Student: The target is a chalcone isomerase family protein from Comamonadaceae, or possibly one domain of it. Its site combines helix, strand and loop residues, and the binder is a nanobody.

Target sequence: MAGEGVLRFLGFEIYRARLWVQPGFDADNYTAQPLALELTYQRNFTAEAIAKRSIEEMRRVGSFTPQQATGWQQALQAALPDVKPGDRLLGLYQPGAGAVFKMGGRVVGEVPDAEFSRLFFGIWLSPQTSEPGLRQALIAMTRPAGQP

Starting nanobody: QVQLQESGGGLVQAGGSLRLSCAASGRAKDIFLAGWFRKAPGKEREFVAAILLDVGATYYADSVKGRFAFSRDNAKNTVYLQMNSLKPEDTAVYYCVAALFYVSSIREPGEYDYWGQGTQVTVSS

Backbone model:
Amino acid sequence: MAGEGVLRFLGFEIYRARLWVQPGFDADNYTAQPLALELTYQRNFTAEAIAKRSIEEMRRVGSFTPQQATGWQQALQAALPDVKPGDRLLGLYQPGAGAVFKMGGRVVGEVPDAEFSRLFFGIWLSPQTSEPGLRQALIAMTRPAGQP
Amino acid sequence: QVQLQESGGGLVQAGGSLRLSCAASGRAKDIFLAGWFRKAPGKEREFVAAILLDVGATYYADSVKGRFAFSRDNAKNTVYLQMNSLKPEDTAVYYCVAALFYVSSIREPGEYDYWGQGTQVTVSS
């Protein structure tokens, strides 16, 4: 495990996040290596709401067309479940592959688009994330040797 | 789909009070964040107040802090804005708003997916 943190909104917990990576993971080049991100939700959200917010956050990570945004939002909404407190949603990233989602050890959906996947996991791992404190907590055990 | 219906607007003298209500229907139980915005002629939509419905925490624009009180009745899917010590500059159409998810900024109108039709509040001097 490379680290864990909590996303808060106005002081209230939204989810707990955990990052798993292979040895030698380079957080400055996170798109080049496989990873798994687990979110344990603390609130009820619909798949629709999660997908919409995810597309909005992806715009911080990179540029994409309105057509990509619409298609990716619909695909992500179809791939995700509604969540309730305690639900654990695992996202799997492989370089050059789409995003795969699991709950309870079972695949619950996927978005078979490598560009989507790179931007989607950038929500948490890109330096452009809206939540830099959460990013630092997720990568805390991967800090480069010889740097503070 | 969420539908929001405001009520309680009207004409009041400066220093007076009004209470706005906003009843939610449809997917009302999915609302995470509710709020009020207002629009005066010639001005952009202005944040007034927000509430996190599950915990009841409230947030206010500085211009209304101490004069307005936001509350909720989750059983009725209704929120209320008590407006006291009203001033002519409070004159506006007041919109109830809702979002089904956390947002980047509670003060930005674009963060809210659902808007009521608005209720007119007019404060005479």

Tutor: Every structure and binding verdict here is computed, not measured. Numbering runs sequentially along each chain, without an antibody scheme. The target offers a hydrophobic surface including Phe9, Leu10, Phe12 and Phe45, beside a helix bearing charged Glu48, Lys52, Arg53, Glu56 and Glu57.

Student: Would replacing the binder's aspartate 54 with tryptophan, and leucine 100 with methionine, improve our hit?

Tutor: No, a large setback is predicted, so the start remains the incumbent. Asp54 in CDR2 forms a salt bridge with target Arg43, while Leu100 in CDR3 only grazes the target. The candidate cannot be placed reliably, so its contacts offer no explanation.

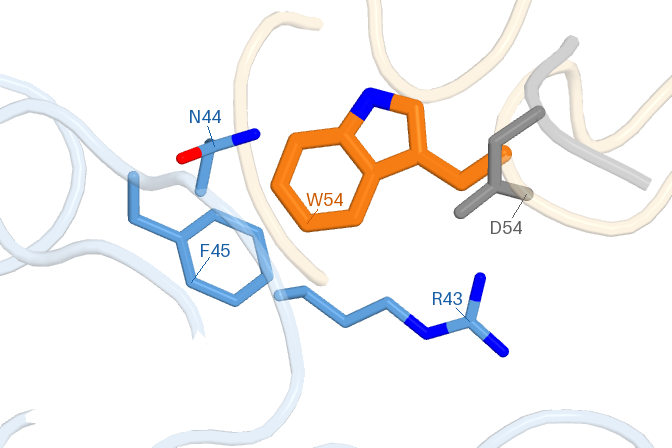
Aspartate 54 to tryptophan is overlaid on the earlier pose, with the old side chain gray, the new one orange, and target Arg43, Asn44 and Phe45 blue. Each close-up shows one of several predicted models, with close polar atoms joined by dashes; the text counts only contacts that most of the models share.

Student: Would you expect phenylalanine 101 to isoleucine to help engagement?

Tutor: Yes, it should help, and this becomes the incumbent. Both side chains at this CDR3 position rest against target Phe45, Ala49, Ile50 and Arg53. Since the partners are unchanged, the smaller, branched isoleucine presumably fits among them better.

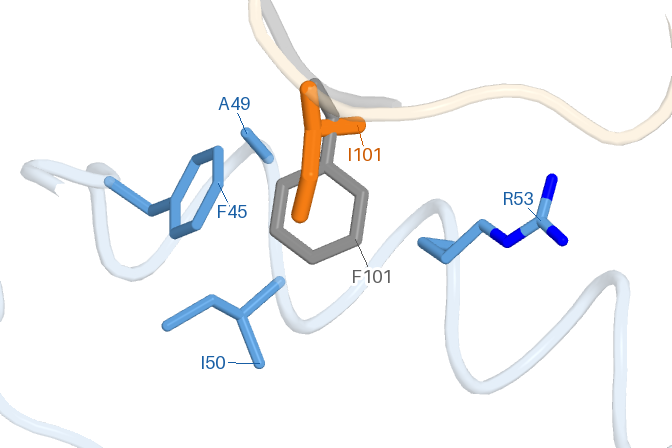
Phenylalanine 101 to isoleucine is shown with target Phe45, Ala49, Ile50 and Arg53.

Student: Does it bind better with tyrosine 102 to tryptophan and valine 103 to glycine?

Tutor: No, predicted binding is worse. In CDR3, Trp102 reaches target Tyr15 but leaves Arg53, and Gly103 keeps little of valine's contact with target Phe9. Binder Ser104 also loses its hydrogen bond to Arg53. These losses may outweigh new contacts with target Thr46 and Leu10.

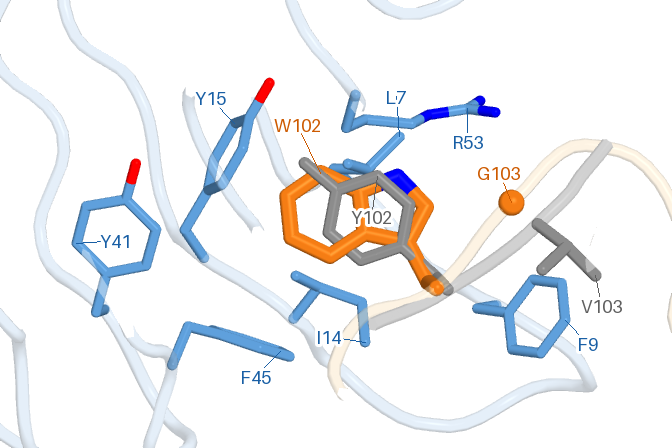
Tyrosine 102 to tryptophan and valine 103 to glycine appear with target residues including Phe9, Tyr15 and Arg53.

Student: Would a candidate with isoleucine 101 to phenylalanine and valine 103 to isoleucine lose grip?

Tutor: Yes, its modelled grip loosens greatly. Both positions keep their partners, but binder Tyr102 loses target Arg53, while contacts with target Leu10 increase. Undoing the earlier gain at 101 probably contributes, though Ile103's share cannot be separated.

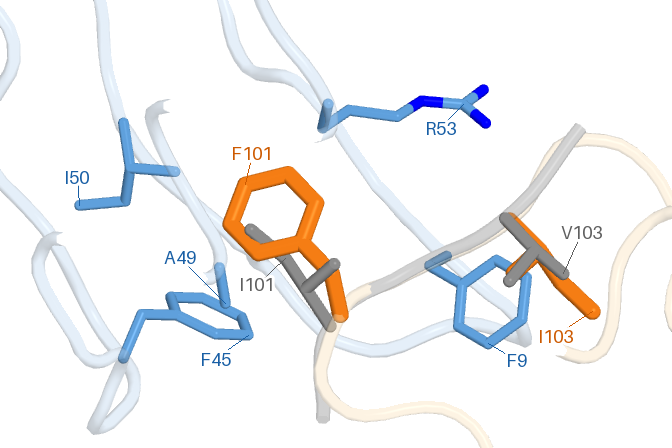
Isoleucine 101 to phenylalanine and valine 103 to isoleucine appear with target Phe9, Phe45, Ala49, Ile50 and Arg53.

Student: Is aspartate 113 to tryptophan enhancing, neutral or detrimental for affinity?

Tutor: Enhancing, by prediction, and it is carried forward. This CDR3 position trades a salt bridge with target Lys52 for packing against Ala49 and Lys52, and binder Ile106 gains contact with target Leu10. A broad ring covering the helix may be worth more than a charge pair that competes with water.

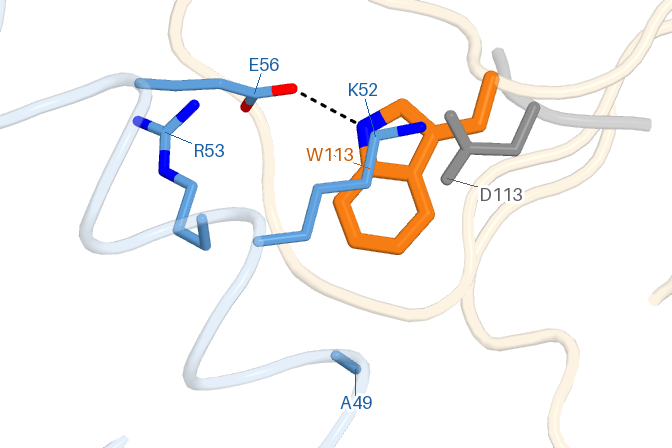
Aspartate 113 to tryptophan is shown with target Ala49, Lys52, Arg53 and Glu56.

Student: Would adopting isoleucine 101 to methionine and tyrosine 102 to phenylalanine improve on the incumbent?

Tutor: No, that is a predicted setback. Both positions touch the same target residues as before, so the contacts don't explain it. Methionine's flexibility or the missing tyrosine hydroxyl could be responsible.

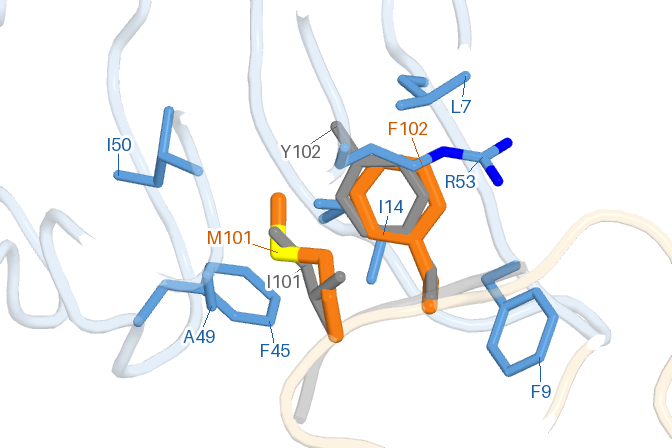
Isoleucine 101 to methionine and tyrosine 102 to phenylalanine appear with target residues including Phe9, Phe45 and Arg53.

Student: Should phenylalanine 32 to leucine and leucine 52 to threonine help it engage?

Tutor: No, they are expected to hinder it severely. In the incumbent, Phe32 in CDR1 lies against target Phe9 and Phe45, and Leu52 in CDR2 against target Phe9, Leu10 and Phe12. No dependable arrangement emerges for the candidate. Smaller side chains, one of them polar, plausibly cover this greasy patch poorly.

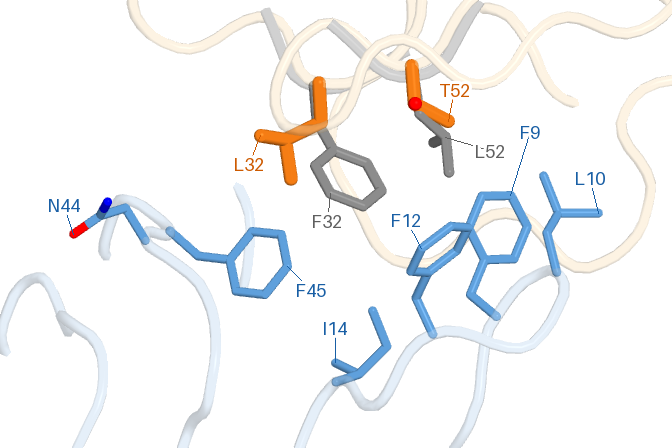
Phenylalanine 32 to leucine and leucine 52 to threonine are overlaid on the earlier pose near target Phe9, Leu10, Phe12 and Phe45.

Student: Is binding better with arginine 27 to lysine and valine 55 to isoleucine?

Tutor: No, it is computed to be about the same, so the incumbent stays. Lys27 in CDR1 preserves the salt bridge to target Glu48, and Ile55 in CDR2 still meets target Phe12. Both replacements conserve the chemistry, and an added contact between binder Trp113 and target Arg53 brings no evident benefit.

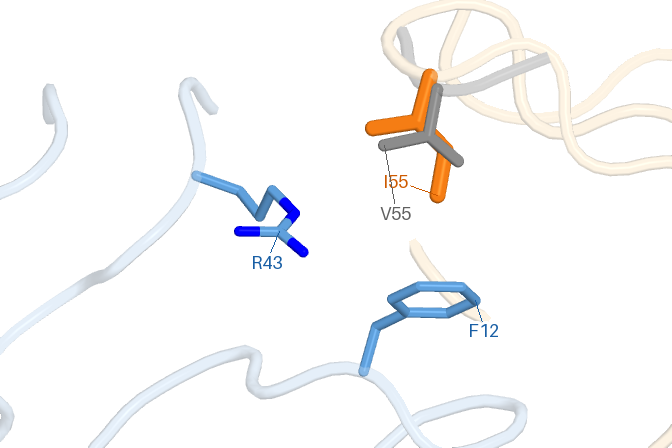
Valine 55 to isoleucine is shown with target Phe12 and Arg43.

Student: Would arginine 27 to asparagine loosen its grip?

Tutor: No, its predicted grip stays about the same, and the incumbent keeps arginine. Short, neutral Asn27 gives up the salt bridge to target Glu48 and finds no lasting partner, which suggests that this bridge contributes little.

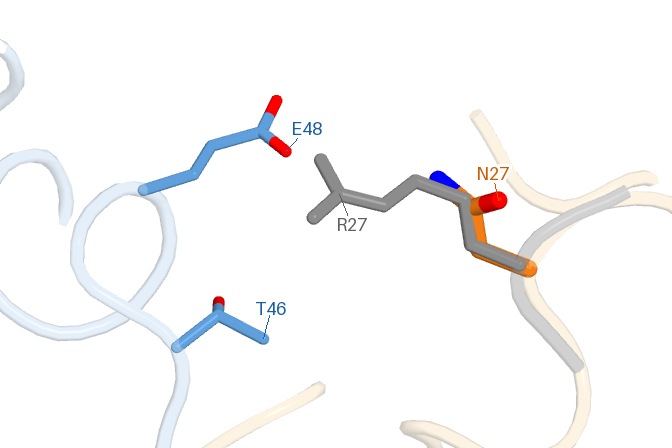
Arginine 27 to asparagine is shown with target Thr46 and Glu48.

Student: How would you classify isoleucine 101 to glycine with tryptophan 113 to aspartate?

Tutor: Strongly detrimental to predicted affinity. Gly101 only brushes target Phe45 and Ala49, losing Ile50 and Arg53. Asp113 regains the bridge to target Lys52, but binder Glu111 now sits near the like charge of target Glu56. Stripping nonpolar bulk from both positions probably costs more than the bridge returns.

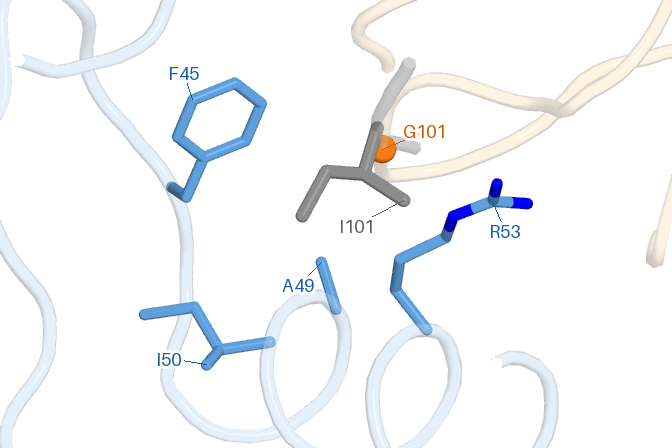
Isoleucine 101 to glycine is shown with target Phe45, Ala49, Ile50 and Arg53.

Student: Would switching to a candidate with leucine 100 to threonine and serine 104 to histidine improve our hit?

Tutor: Yes, an improvement is predicted, and both join the incumbent. Thr100, like leucine, scarcely meets the target. Where Ser104 hydrogen bonds to target Arg53, the longer His104 also bonds to Glu57 and Ser130. Binder Tyr102 adds a backbone hydrogen bond with Arg53, and Trp113 spreads onto target Arg53 and Glu56. Histidine seems the likelier contributor, but neither replacement is tested alone.

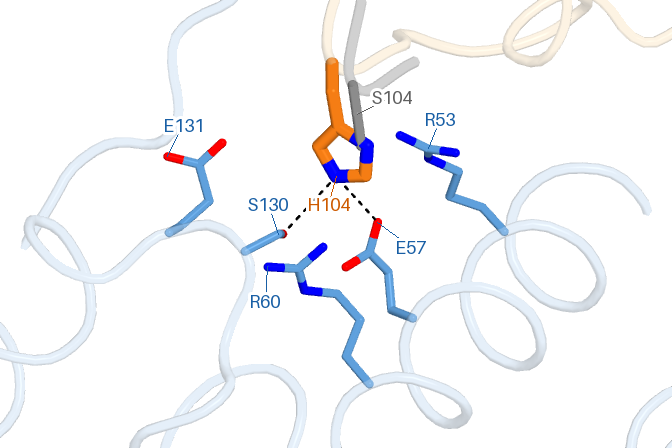
Serine 104 to histidine appears with target residues including Arg53, Glu57 and Ser130.

Student: Would you expect leucine 33 to arginine and isoleucine 106 to arginine to help?

Tutor: No, they should badly hinder engagement in the model. Leu33 in CDR1 skims target Phe9, and Ile106 in CDR3 leans on Phe9 and Leu10. The candidate has no trustworthy pose, but burying charges against these nonpolar residues is likely costly.

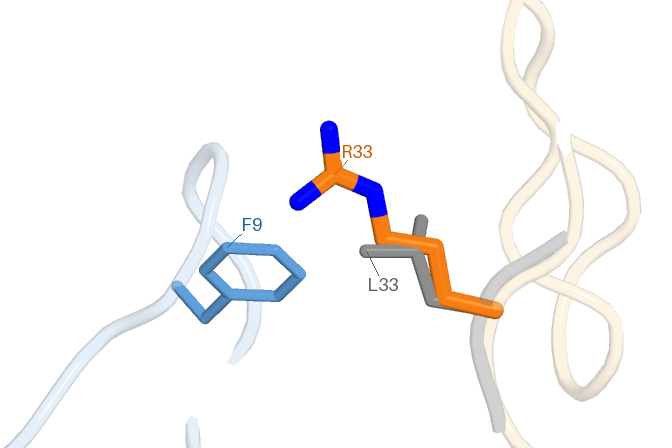
Leucine 33 to arginine is overlaid on the earlier pose beside target Phe9.

Student: Does it bind better with isoleucine 101 to leucine and tryptophan 113 to tyrosine?

Tutor: No, predicted binding is far worse. Leu101 keeps isoleucine's partners, although it branches differently. Trp113 spans target Ala49, Lys52, Arg53 and Glu56, hydrogen bonding to the last, whereas Tyr113 retains only Lys52. Binder Glu111 also loses its salt bridge to Arg53. Reduced coverage of the helix is a reasonable explanation, without clearing leucine.

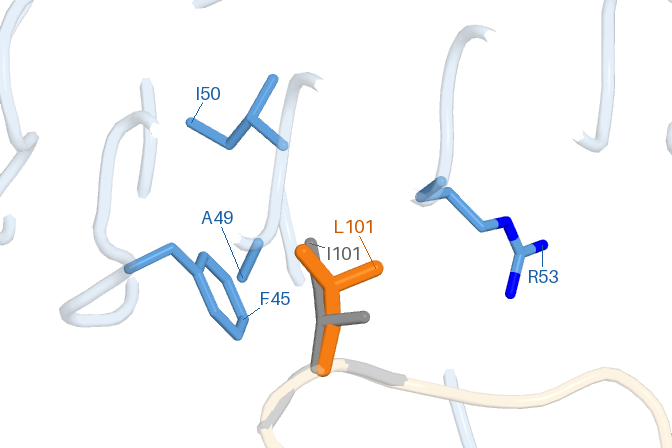
Isoleucine 101 to leucine is shown with target Phe45, Ala49, Ile50 and Arg53.

Student: Would it lose grip with histidine 104 to glycine and tryptophan 113 to aspartate?

Tutor: Yes, its computed grip loosens sharply. Gly104 loses histidine's hydrogen bonds, and the backbone bond between binder Tyr102 and target Arg53 disappears. Asp113 pairs with target Lys52 but lies near Glu56, so repulsion may compound the loss of tryptophan's packing.

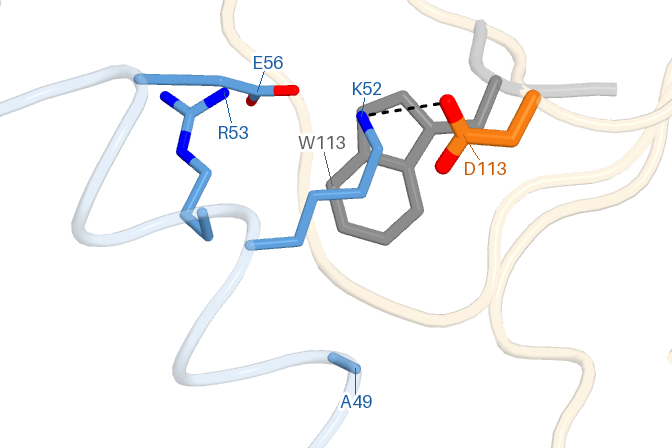
Tryptophan 113 to aspartate is shown with target Ala49, Lys52, Arg53 and Glu56.

Student: Is valine 55 to proline with valine 103 to isoleucine enhancing, neutral or detrimental?

Tutor: Enhancing, in the prediction, and both are kept. Pro55 still meets target Phe12, and Ile103 still meets target Phe9. Binder Phe32 gains target Ile14, while Asp54 exchanges its salt bridge with target Arg43 for a backbone hydrogen bond. Proline may stiffen CDR2, or isoleucine may fill space better. Ile103 also appears in the much poorer candidate with Phe101, so a pair's result need not describe each member.

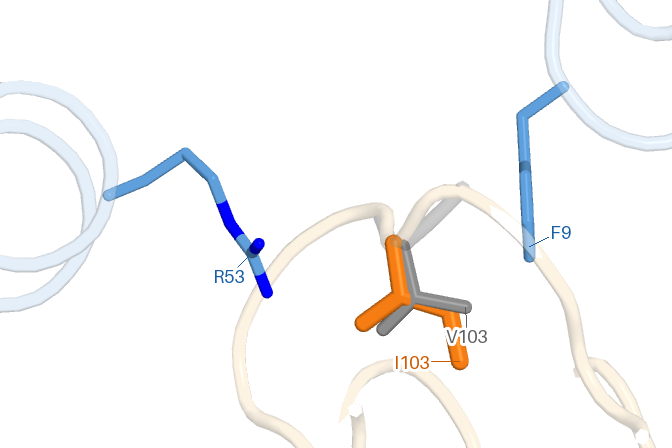
Valine 103 to isoleucine is shown with target Phe9 and Arg53.

Student: Would taking aspartate 30 to asparagine improve on the incumbent?

Tutor: No, it is predicted to be a lateral change and isn't kept. Asp30 in CDR1 rests on target Thr46, which Asn30 only grazes. Neither the charge nor that contact seems to matter much.

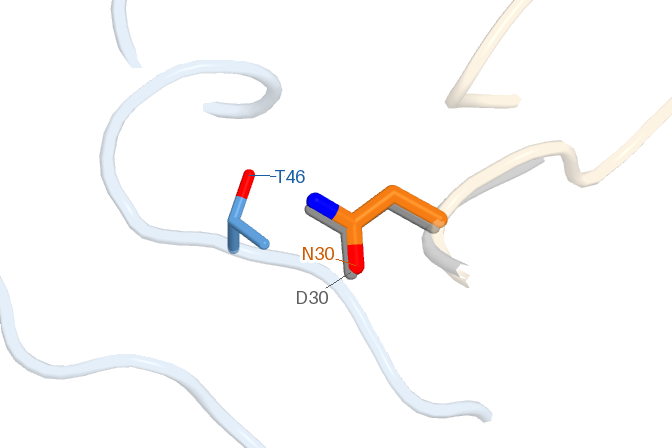
Aspartate 30 to asparagine is shown with target Thr46.

Student: Should arginine 27 to lysine and tyrosine 59 to aspartate help engagement?

Tutor: No, they are expected to hinder it. Lys27 maintains the bridge to target Glu48, but Asp59 in CDR2 loses tyrosine's contact with target Leu10. Since position 27 tolerates change in other candidates, trading a ring for a charge beside leucine is the likelier cause.

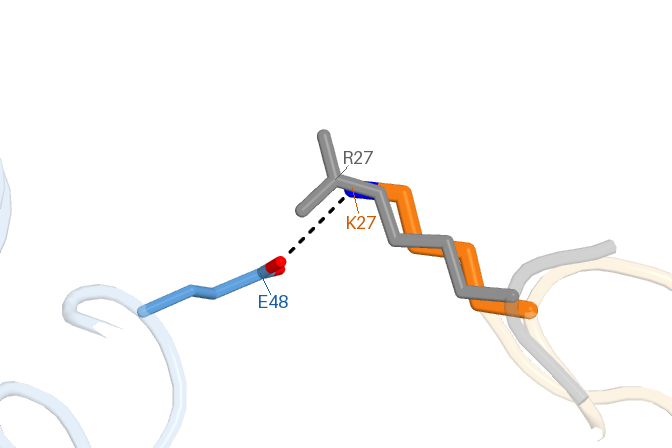
Arginine 27 to lysine is shown with target Glu48.

Student: Which design is best overall?

Tutor: The incumbent carrying Pro55, Thr100, Ile101, Ile103, His104 and Trp113. It is predicted to bind far better than the start, with a confidently modelled interface.

Final nanobody: QVQLQESGGGLVQAGGSLRLSCAASGRAKDIFLAGWFRKAPGKEREFVAAILLDPGATYYADSVKGRFAFSRDNAKNTVYLQMNSLKPEDTAVYYCVAATIYIHSIREPGEYWYWGQGTQVTVSS

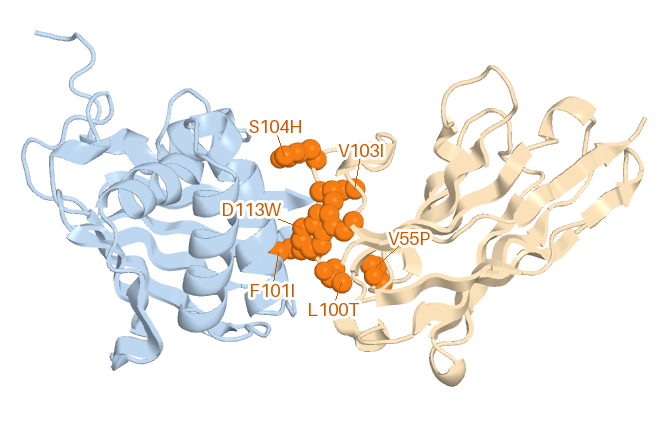
The final complex shows the target in pale blue and the binder in pale orange, with side chains that differ from the start as orange spheres.

Student: So what does this target want from a binder?

Tutor: The predictions favor nonpolar cover over target Phe9, Leu10, Phe12 and Phe45, supplied by the binder's aromatic Phe32, Tyr59 and Tyr102 and aliphatic Leu52, Pro55, Ile103 and Ile106. Along the target helix they favor compact, branched isoleucine at binder position 101 and broad tryptophan at 113, each supported by a lone replacement. They also appear to favor a hydrogen-bonding histidine at 104, which reaches target Glu57 in the final design.

Binder positions 27 and 30 seem tolerant. Although the evidence comes from paired replacements, the predictions discourage charged or polar residues against the hydrophobic patch, glycine at contacting CDR3 positions, and possibly a bulky residue at 54. At 113, they favor covering the helix over keeping a salt bridge.